The starting design is a nanobody modelled against a DUF4367 domain-containing protein from Selenomonas. All structures and effects on binding described here are computed, and none has been measured.

Target sequence: MKIRIPDWVIYLVILFITVMTMRDTYFYISPQAKQFESTIVDAYMEIPYPTGTVITGPFEIRRKAEHRWLFYRCKSLLTPVELTAFYDNYFQTLGAQKTVSHQTRTQRPPHPRTIVSTSYTYHTEDCVYYISFYKGDVFWTNIFISIRAAADNRLR

Starting nanobody: QVQLVETGGGLVQAGGSLRLSCAASGNLSEFAAVGWYRQAPGKQRELVAAIGFYGSTYYADSVQGRFTISRDNAKNAVYLQMNSLTPEDTAVYFCNAKLLIPGPDPEDSRYWGQGTQVTVSS

Predicted starting complex, target first:
């Protein structure tokens, strides 16, 4: 006993698989996503850091749908004020617009908890840079940097 | 101060392989990342591959699966293994290094090599 599948059912299945494959390919290999990733890696290669600063961790790329972010960490002997002055000067040469994106408060006794960070977002023509400064060991300021392409709309 | 020298370019038939080498005058442990860029005649420079201090890597989509970037601290060099070459890979290839600890000028944080020609014949 042999069951024959009608040709029109076979064609519908092939059409469905084709459409689903094209959709999946579009989301995973989108030309926009490829360009975003290239842009943020190139920005990482170009961004400077002042004397007294060392890159302490790898760059990592987060990929979510067509969106791309690059992260890395530094530490510096410079204060947050000095680091702000350095990056303000650098991003001014790129024509950047600066926004303040975060600020933290100190709690008083009897449960003292001090979380101090200074965060800035620099918007350039090509990229958006998020840079956060927070206190590390004794003389060190920790730096967190995140980069995304300016054209990378974050829909979620 | 830091000098980068690319070697290993040349003429190769399509489907062939080349291995580019980027040798530094300093120690590779001084670099946060090394990137390979290429520029074909009449085209803009493009980033092909990059390798970070802790071994993180990036590849352009056009070379993913065909090219492999690696670093060898003992030989103080960064390599780009290029397999399954096509005429579209023909370009001048440049290595670029980003220092872990910058020089006194922000422009001293990143160094370029002179480039090496790769030509892929059909």
């Amino acid at each position: 006993m042999k069951i024959r599948i009608p040709d029109w059912v076979i064609y519908l299945v092939i059409l469905f698989i084709t459409v689903m494959t094209m959709r999946d390919t579009y989301f995973y290999i989108s030309p926009q996503a490829k360009q975003f990733e290239s842009t943020i890696v190139d920005a990482y290669m170009e961004i400077p850091y002042p004397t007294g600063t060392v890159i302490t961790g790898p760059f990592e790329i987060r990929r979510k749908a067509e969106h791309r972010w690059l992260f890395y960490r530094c530490k510096s002997l410079l204060t947050p004020v000095e680091l702000t002055a350095f990056y303000d000067n650098y991003f001014q040469t790129l024509g950047a617009q600066k926004t303040v994106s975060h600020q933290t408060r100190t709690q008083r006794p009897p449960h003292p908890r001090t979380i101090v960070s200074t965060s800035y977002t620099y918007h350039t023509e090509d990229c958006v840079y998020y840079i956060s400064f927070y206190k590390g060991d004794v003389f060190w300021t920790n730096i967190f940097i995140s980069i995304r392409a300016a054209a990378d709309n974050r829909l979620r | 101060q830091v000098q980068l020298v690319e070697t290993g370019g040349g003429l190769v038939q399509a489907g062939g392989s080349l291995r580019l080498s980027c040798a530094a005058s300093g120690n590779l442990s001084e670099f946060a990342a090394v990137g390979w860029y290429r520029q074909a005649p009449g085209k803009q420079r493009e980033l092909v591959a990059a390798i970070g201090f802790y071994g993180s890597t990036y590849y352009a989509d056009s070379v993913q699966g065909r090219f492999t970037i690696s670093r060898d601290n003992a030989k103080n060099a960064v390599y780009l293994q290029m397999n399954s070459l096509t005429p579209e890979d023909t370009a001048v290839y440049f290595c670029n290094a980003k220092l872990l600890i910058p020089g006194p000028d922000p422009e001293d944080s990143r160094y370029w090599g002179q480039g090496t020609q790769v030509t892929v014949s059909s």

Residues are numbered sequentially along each chain, not by an antibody scheme. The nanobody's framework lies against a target helix: L47 rests on target V41, Y37 hydrogen-bonds to target D42, and D61 forms a salt bridge with target K34. From CDR2, Y58 covers the same helix, while Y54 and S56 follow the target loop from T56 to F59. From CDR1, A33 touches target M45, and CDR3 reaches across target Y44, Y49 and I55.

Each candidate is built on the best design so far and compared with it. Its substitutions carry forward only if it ranks better.

What happens when CDR3 takes L100I and R110K? The candidate ranks better, and both are kept. L100 packs on target I55, whereas I100 makes a backbone hydrogen bond to target Y49. K110 gives up arginine's contacts with target M45 but forms a salt bridge with target E46. Neither substitution can be credited separately.

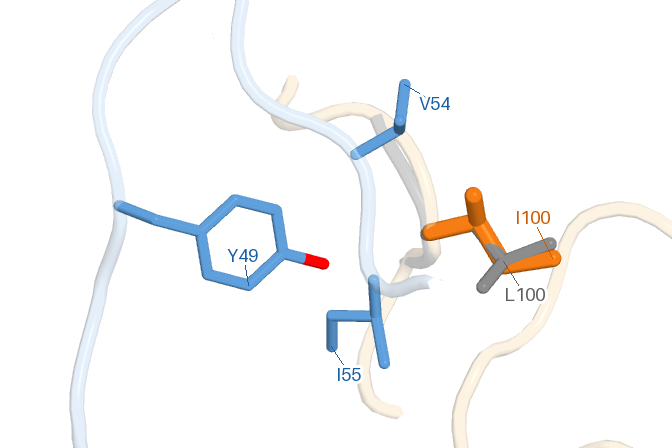
L100I near target Y49, V54 and I55, with the old side chain gray, the new one orange and target residues blue. Only one of the repeated predictions is pictured each time, with dashes for its possible hydrogen bonds; the text goes by what most predictions agree on, which may be fewer bonds.

How does a candidate with S56W and Y58K in CDR2 and K110L in CDR3 fare? It scores far below the best design so far, and no reliable complex emerges. S56 had hydrogen-bonded to the backbone of target F59, Y58 had covered target E37, S38 and V41, and K110 had paired with target E46. Losing an aromatic ring and a salt bridge while adding bulk could each contribute.

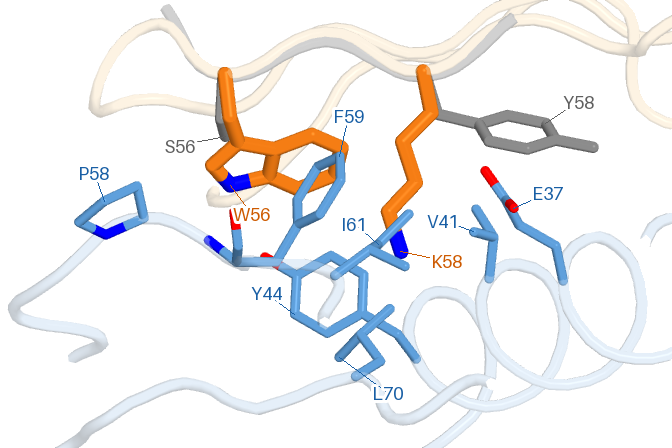
Y58K and S56W laid onto the earlier pose, near target E37, V41, P58 and F59.

What about Y58R with L99P in CDR3? This pair ranks far worse, and its placement on the target is uncertain. Arginine replaces the ring lying on the target helix. Proline, which has no backbone NH and restricts the loop's shape, may also disturb L99's backbone hydrogen bond to target Y49.

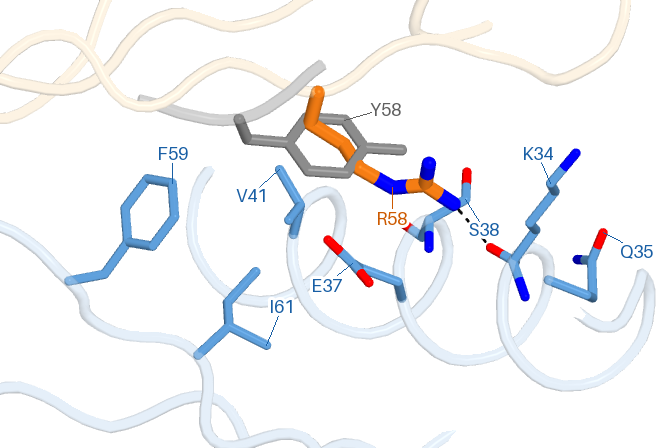
Y58R near target E37, S38 and V41.

What follows from G52W in CDR2 and G103Y in CDR3? The result scores far below the best design so far, without a dependable binding mode. G52 only grazes target F59, and G103 grazes target T51. Such light contact need not mean free space: large rings may not fit, or the loops may need glycine's flexibility.

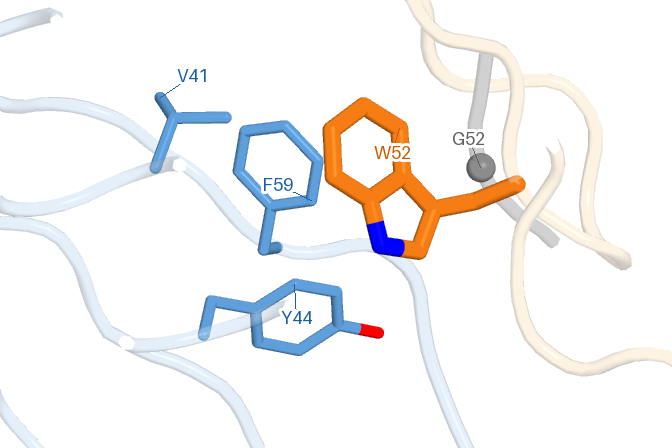
G52W near target V41, Y44 and F59.

Where does S56E land, together with D105T and E107S in CDR3? It ranks far better, and all three carry forward. E56 keeps serine's hydrogen bond to the backbone of target F59, and its longer side chain also packs on target P58 and F59. Positions 105 and 107 make no lasting target contact before or after. The added packing is a plausible cause, but removing negative charge from CDR3 may matter too.

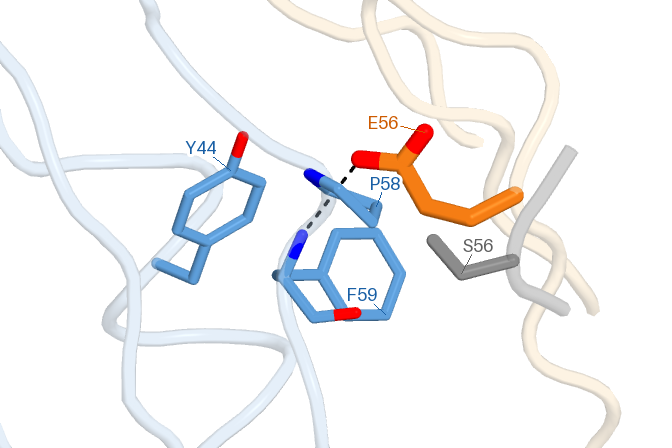
S56E beside target Y44, P58 and F59.

What does K98W do alone in CDR3? The candidate scores below the best design so far. Lysine hydrogen-bonds to the backbone of target Y44 and I47 while lying along target Y44, M45 and Y49. Tryptophan bonds to the backbone of target M45 instead and packs on target I47, P48 and Y49. The nanobody shifts, gaining contacts elsewhere but pulling P102 off target Y49. A slender chain with a charged tip seems to suit these backbone carbonyls better.

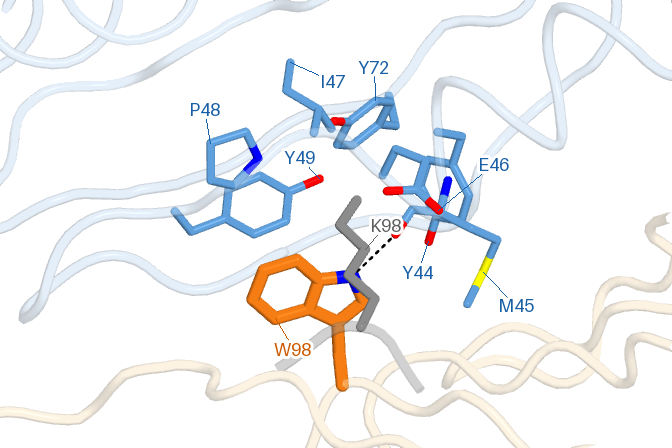
K98W among target Y44, M45, I47, P48 and Y49.

And if CDR3 receives P102L and P106S? That ranks worse. P102 packs on target Y49, but leucine merely brushes target T51. Position 106 goes from no stable contact to a faint one with target P48. K98 gains a hydrogen bond to the backbone of target M45, which apparently does not offset the lost packing or a looser loop.

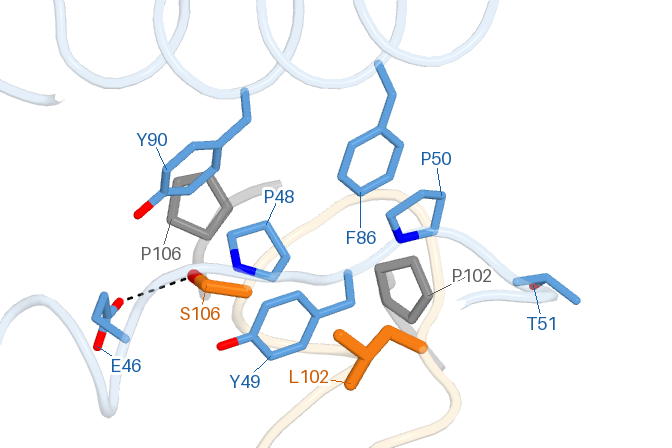
P102L and P106S near target P48, Y49, P50 and T51.

How does K110R, restoring the starting residue, compare? It scores above the best design so far and takes its place. Arginine keeps the packing and salt bridge with target E46, and also packs on target M45 and hydrogen-bonds to its backbone. Its broad guanidinium group probably serves both neighbours at once. This suggests that L100I drove the earlier paired gain.

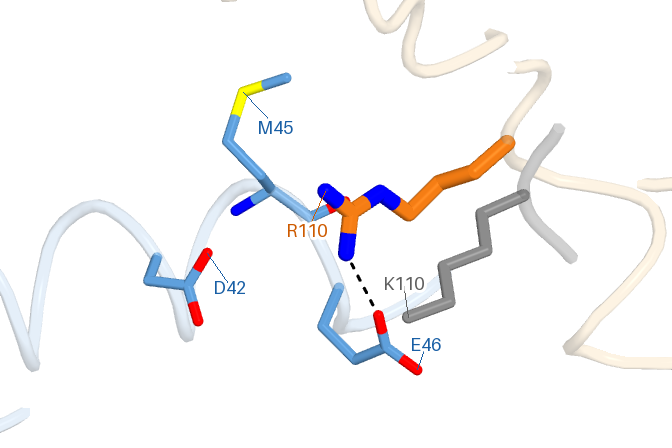
K110R beside target M45 and E46.

What comes of combining Y58G, P102A and R110Y? The candidate ranks far worse. Y58 now packs on target E37, V41 and I61, whereas glycine scarcely reaches V41. A102 stays on target Y49 and adds a backbone hydrogen bond with target T53, but leaves target P50. Y110 trades its hold on target M45 and E46 for a bond to the backbone of target I47. A32, F53 and Y54 also lose contacts, so the damage looks widespread.

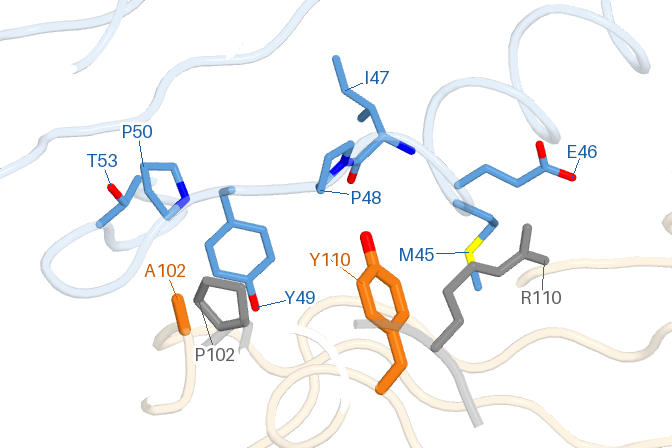
R110Y and P102A near target M45, E46, I47, Y49 and T53.

How do G35E in CDR1, Y54N and P106L perform together? They score far below the best design so far, with no trustworthy placement. G35 sits just within reach of target M45, a greasy neighbour for a charge. Asparagine probably cannot replace Y54's ring along target I55 to P58, and P106, now resting on target Y90, changes too. The cause remains unresolved.

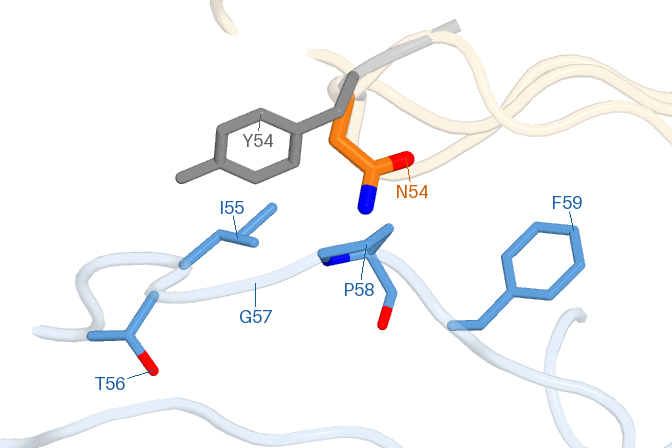
Y54N laid onto the earlier pose, beside target I55, T56, G57 and P58.

What is the effect of Y54E with K98I? The pair ranks far worse, and the complex cannot be modelled with confidence. Glutamate removes the ring that covers the target loop and hydrogen-bonds to the backbone of target I55. Isoleucine's side chain cannot donate lysine's hydrogen bonds to target Y44 and I47. Either loss could be responsible.

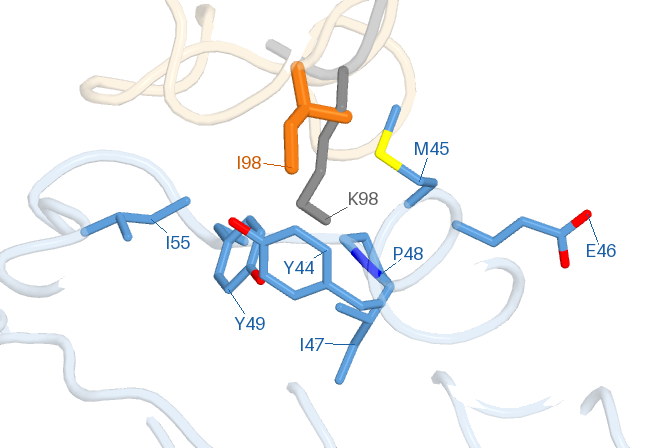
K98I near target Y44, M45, I47 and Y49.

What happens with F53W in CDR2 and I100F? This candidate scores below the best design so far. Both positions pack on target I55 before and after, while P102 loses touch with target P50. The larger side chains may nudge CDR3 aside, though the contacts explain little.

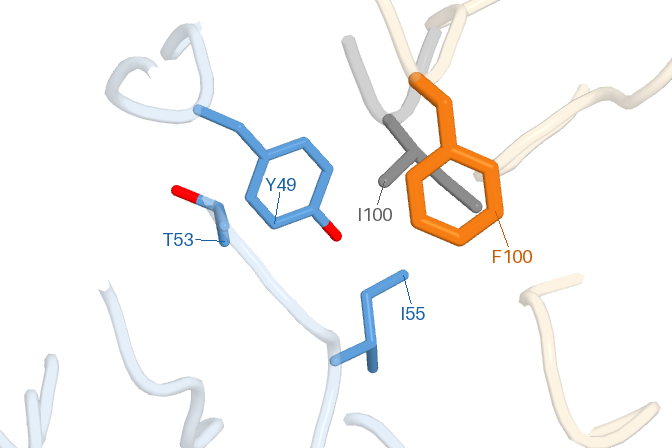
I100F near target Y49, T53 and I55.

Where does G52R stand alongside N96G and P106G in CDR3? It ranks far worse, and no convincing arrangement is found. G52 and N96 only skim target F59 and M45 respectively, while P106 packs on target Y90. Arginine may crowd position 52, as tryptophan may have, and the new glycines could make CDR3 too mobile.

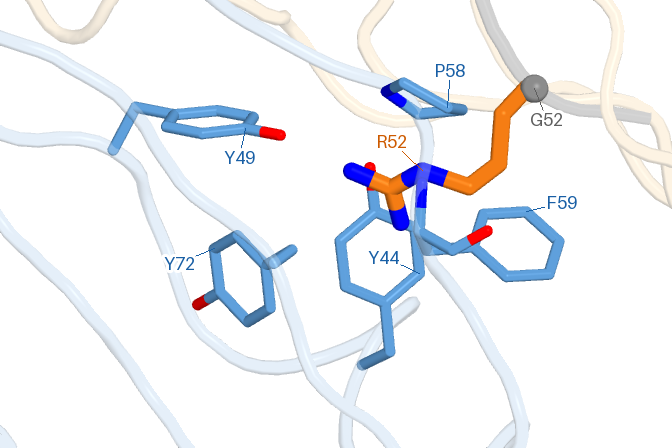
G52R laid onto the earlier pose, near target Y44, P58 and F59.

What about A33N with Y58D? The candidate scores far below the best design so far and has no credible docked position. A polar amide replaces the methyl group touching target M45. Aspartate removes the ring from target V41 and I61 and could bring negative charge near target E37.

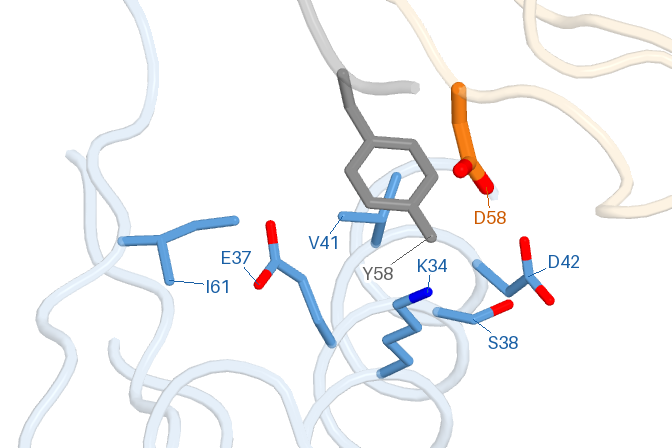
Y58D near target E37, V41 and I61.

How does Y58R fare by itself? It ranks far worse, leaving the binding mode in doubt. This isolates position 58: even a long side chain that might pair with target E37 does not stand in for tyrosine. The flat ring's packing on target E37, V41 and I61 is probably what matters, consistent with the candidates carrying lysine, glycine or aspartate here.

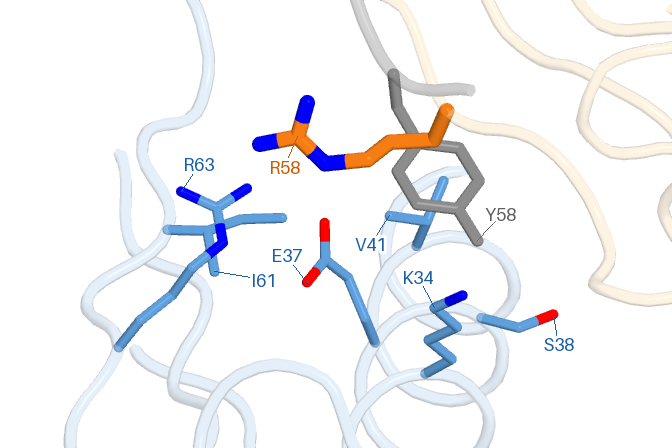
Y58R near target E37, V41, I61 and R63.

What does A33G alone do? It scores far below the best design so far. Alanine packs on target M45, which glycine hardly meets. A32 also leaves target Y49, F53 leaves target I55, and K98 stops packing on target Y44, although Y54, Y58 and G103 find new contacts. One methyl group appears to help seat the surrounding loops.

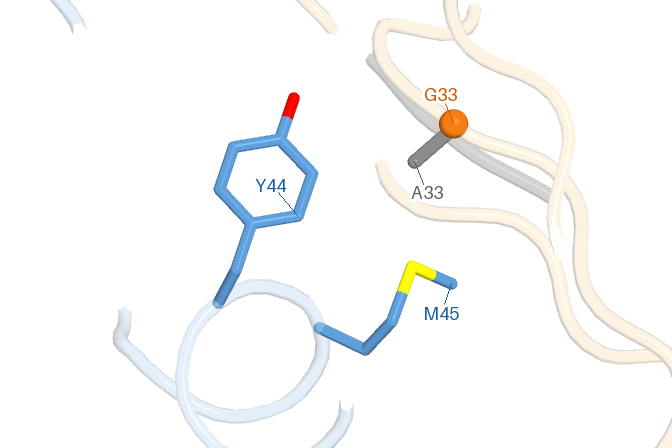
A33G beside target Y44 and M45.

How do F53M, E56D and I100L rank together? Far worse. D56 retains glutamate's contacts with target P58 and F59, but M53 and L100 both lose their hold on target I55. A32 slips from target Y49 and K98 from target Y44. Uncovering target I55 is a plausible cause, although no substitution is isolated.

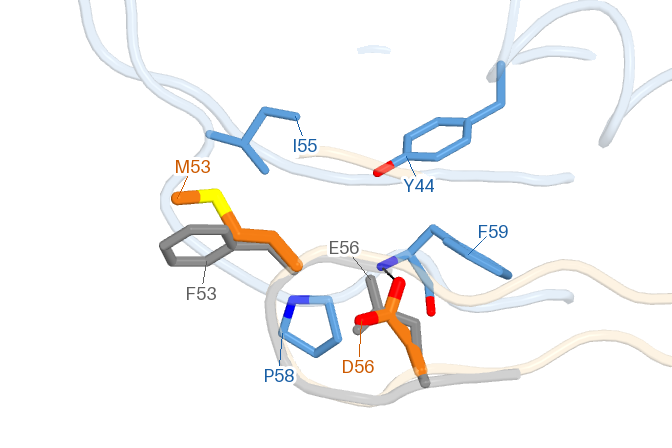
E56D and F53M near target I55, P58 and F59.

The best design overall carries S56E, L100I, D105T and E107S, with R110 restored. It ranks far better than the start, and its interface is predicted with confidence.

Final nanobody: QVQLVETGGGLVQAGGSLRLSCAASGNLSEFAAVGWYRQAPGKQRELVAAIGFYGETYYADSVQGRFTISRDNAKNAVYLQMNSLTPEDTAVYFCNAKLIIPGPTPSDSRYWGQGTQVTVSS

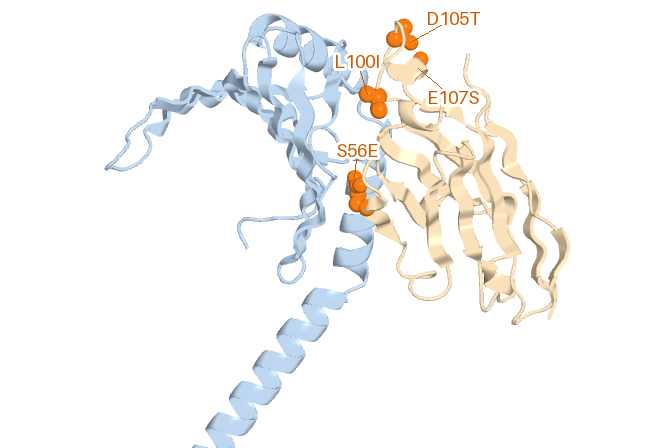
The whole final complex, with the target pale blue, the nanobody pale orange and side chains that differ from the start as orange spheres.

The predictions favor a binder that covers this target's hydrophobic patches and hydrogen-bonds to its exposed backbone. Single substitutions give the clearest guidance: tyrosine at 58 over target V41 and I61, alanine at 33 against target M45, lysine at 98 for the backbone of target Y44 and I47, and arginine at 110 for target M45 and E46.

Grouped substitutions suggest, less firmly, keeping Y54 and E56 along the target loop, F53 and I100 around target I55, and prolines at 102 and 106 against target Y49 and Y90. Framework Y37, L47 and D61 meet the target helix but are untested. The predictions argue against replacing the ring at 58 with a charge, trimming position 33, adding bulk at 52 or 98, and giving up the salt bridge at 110.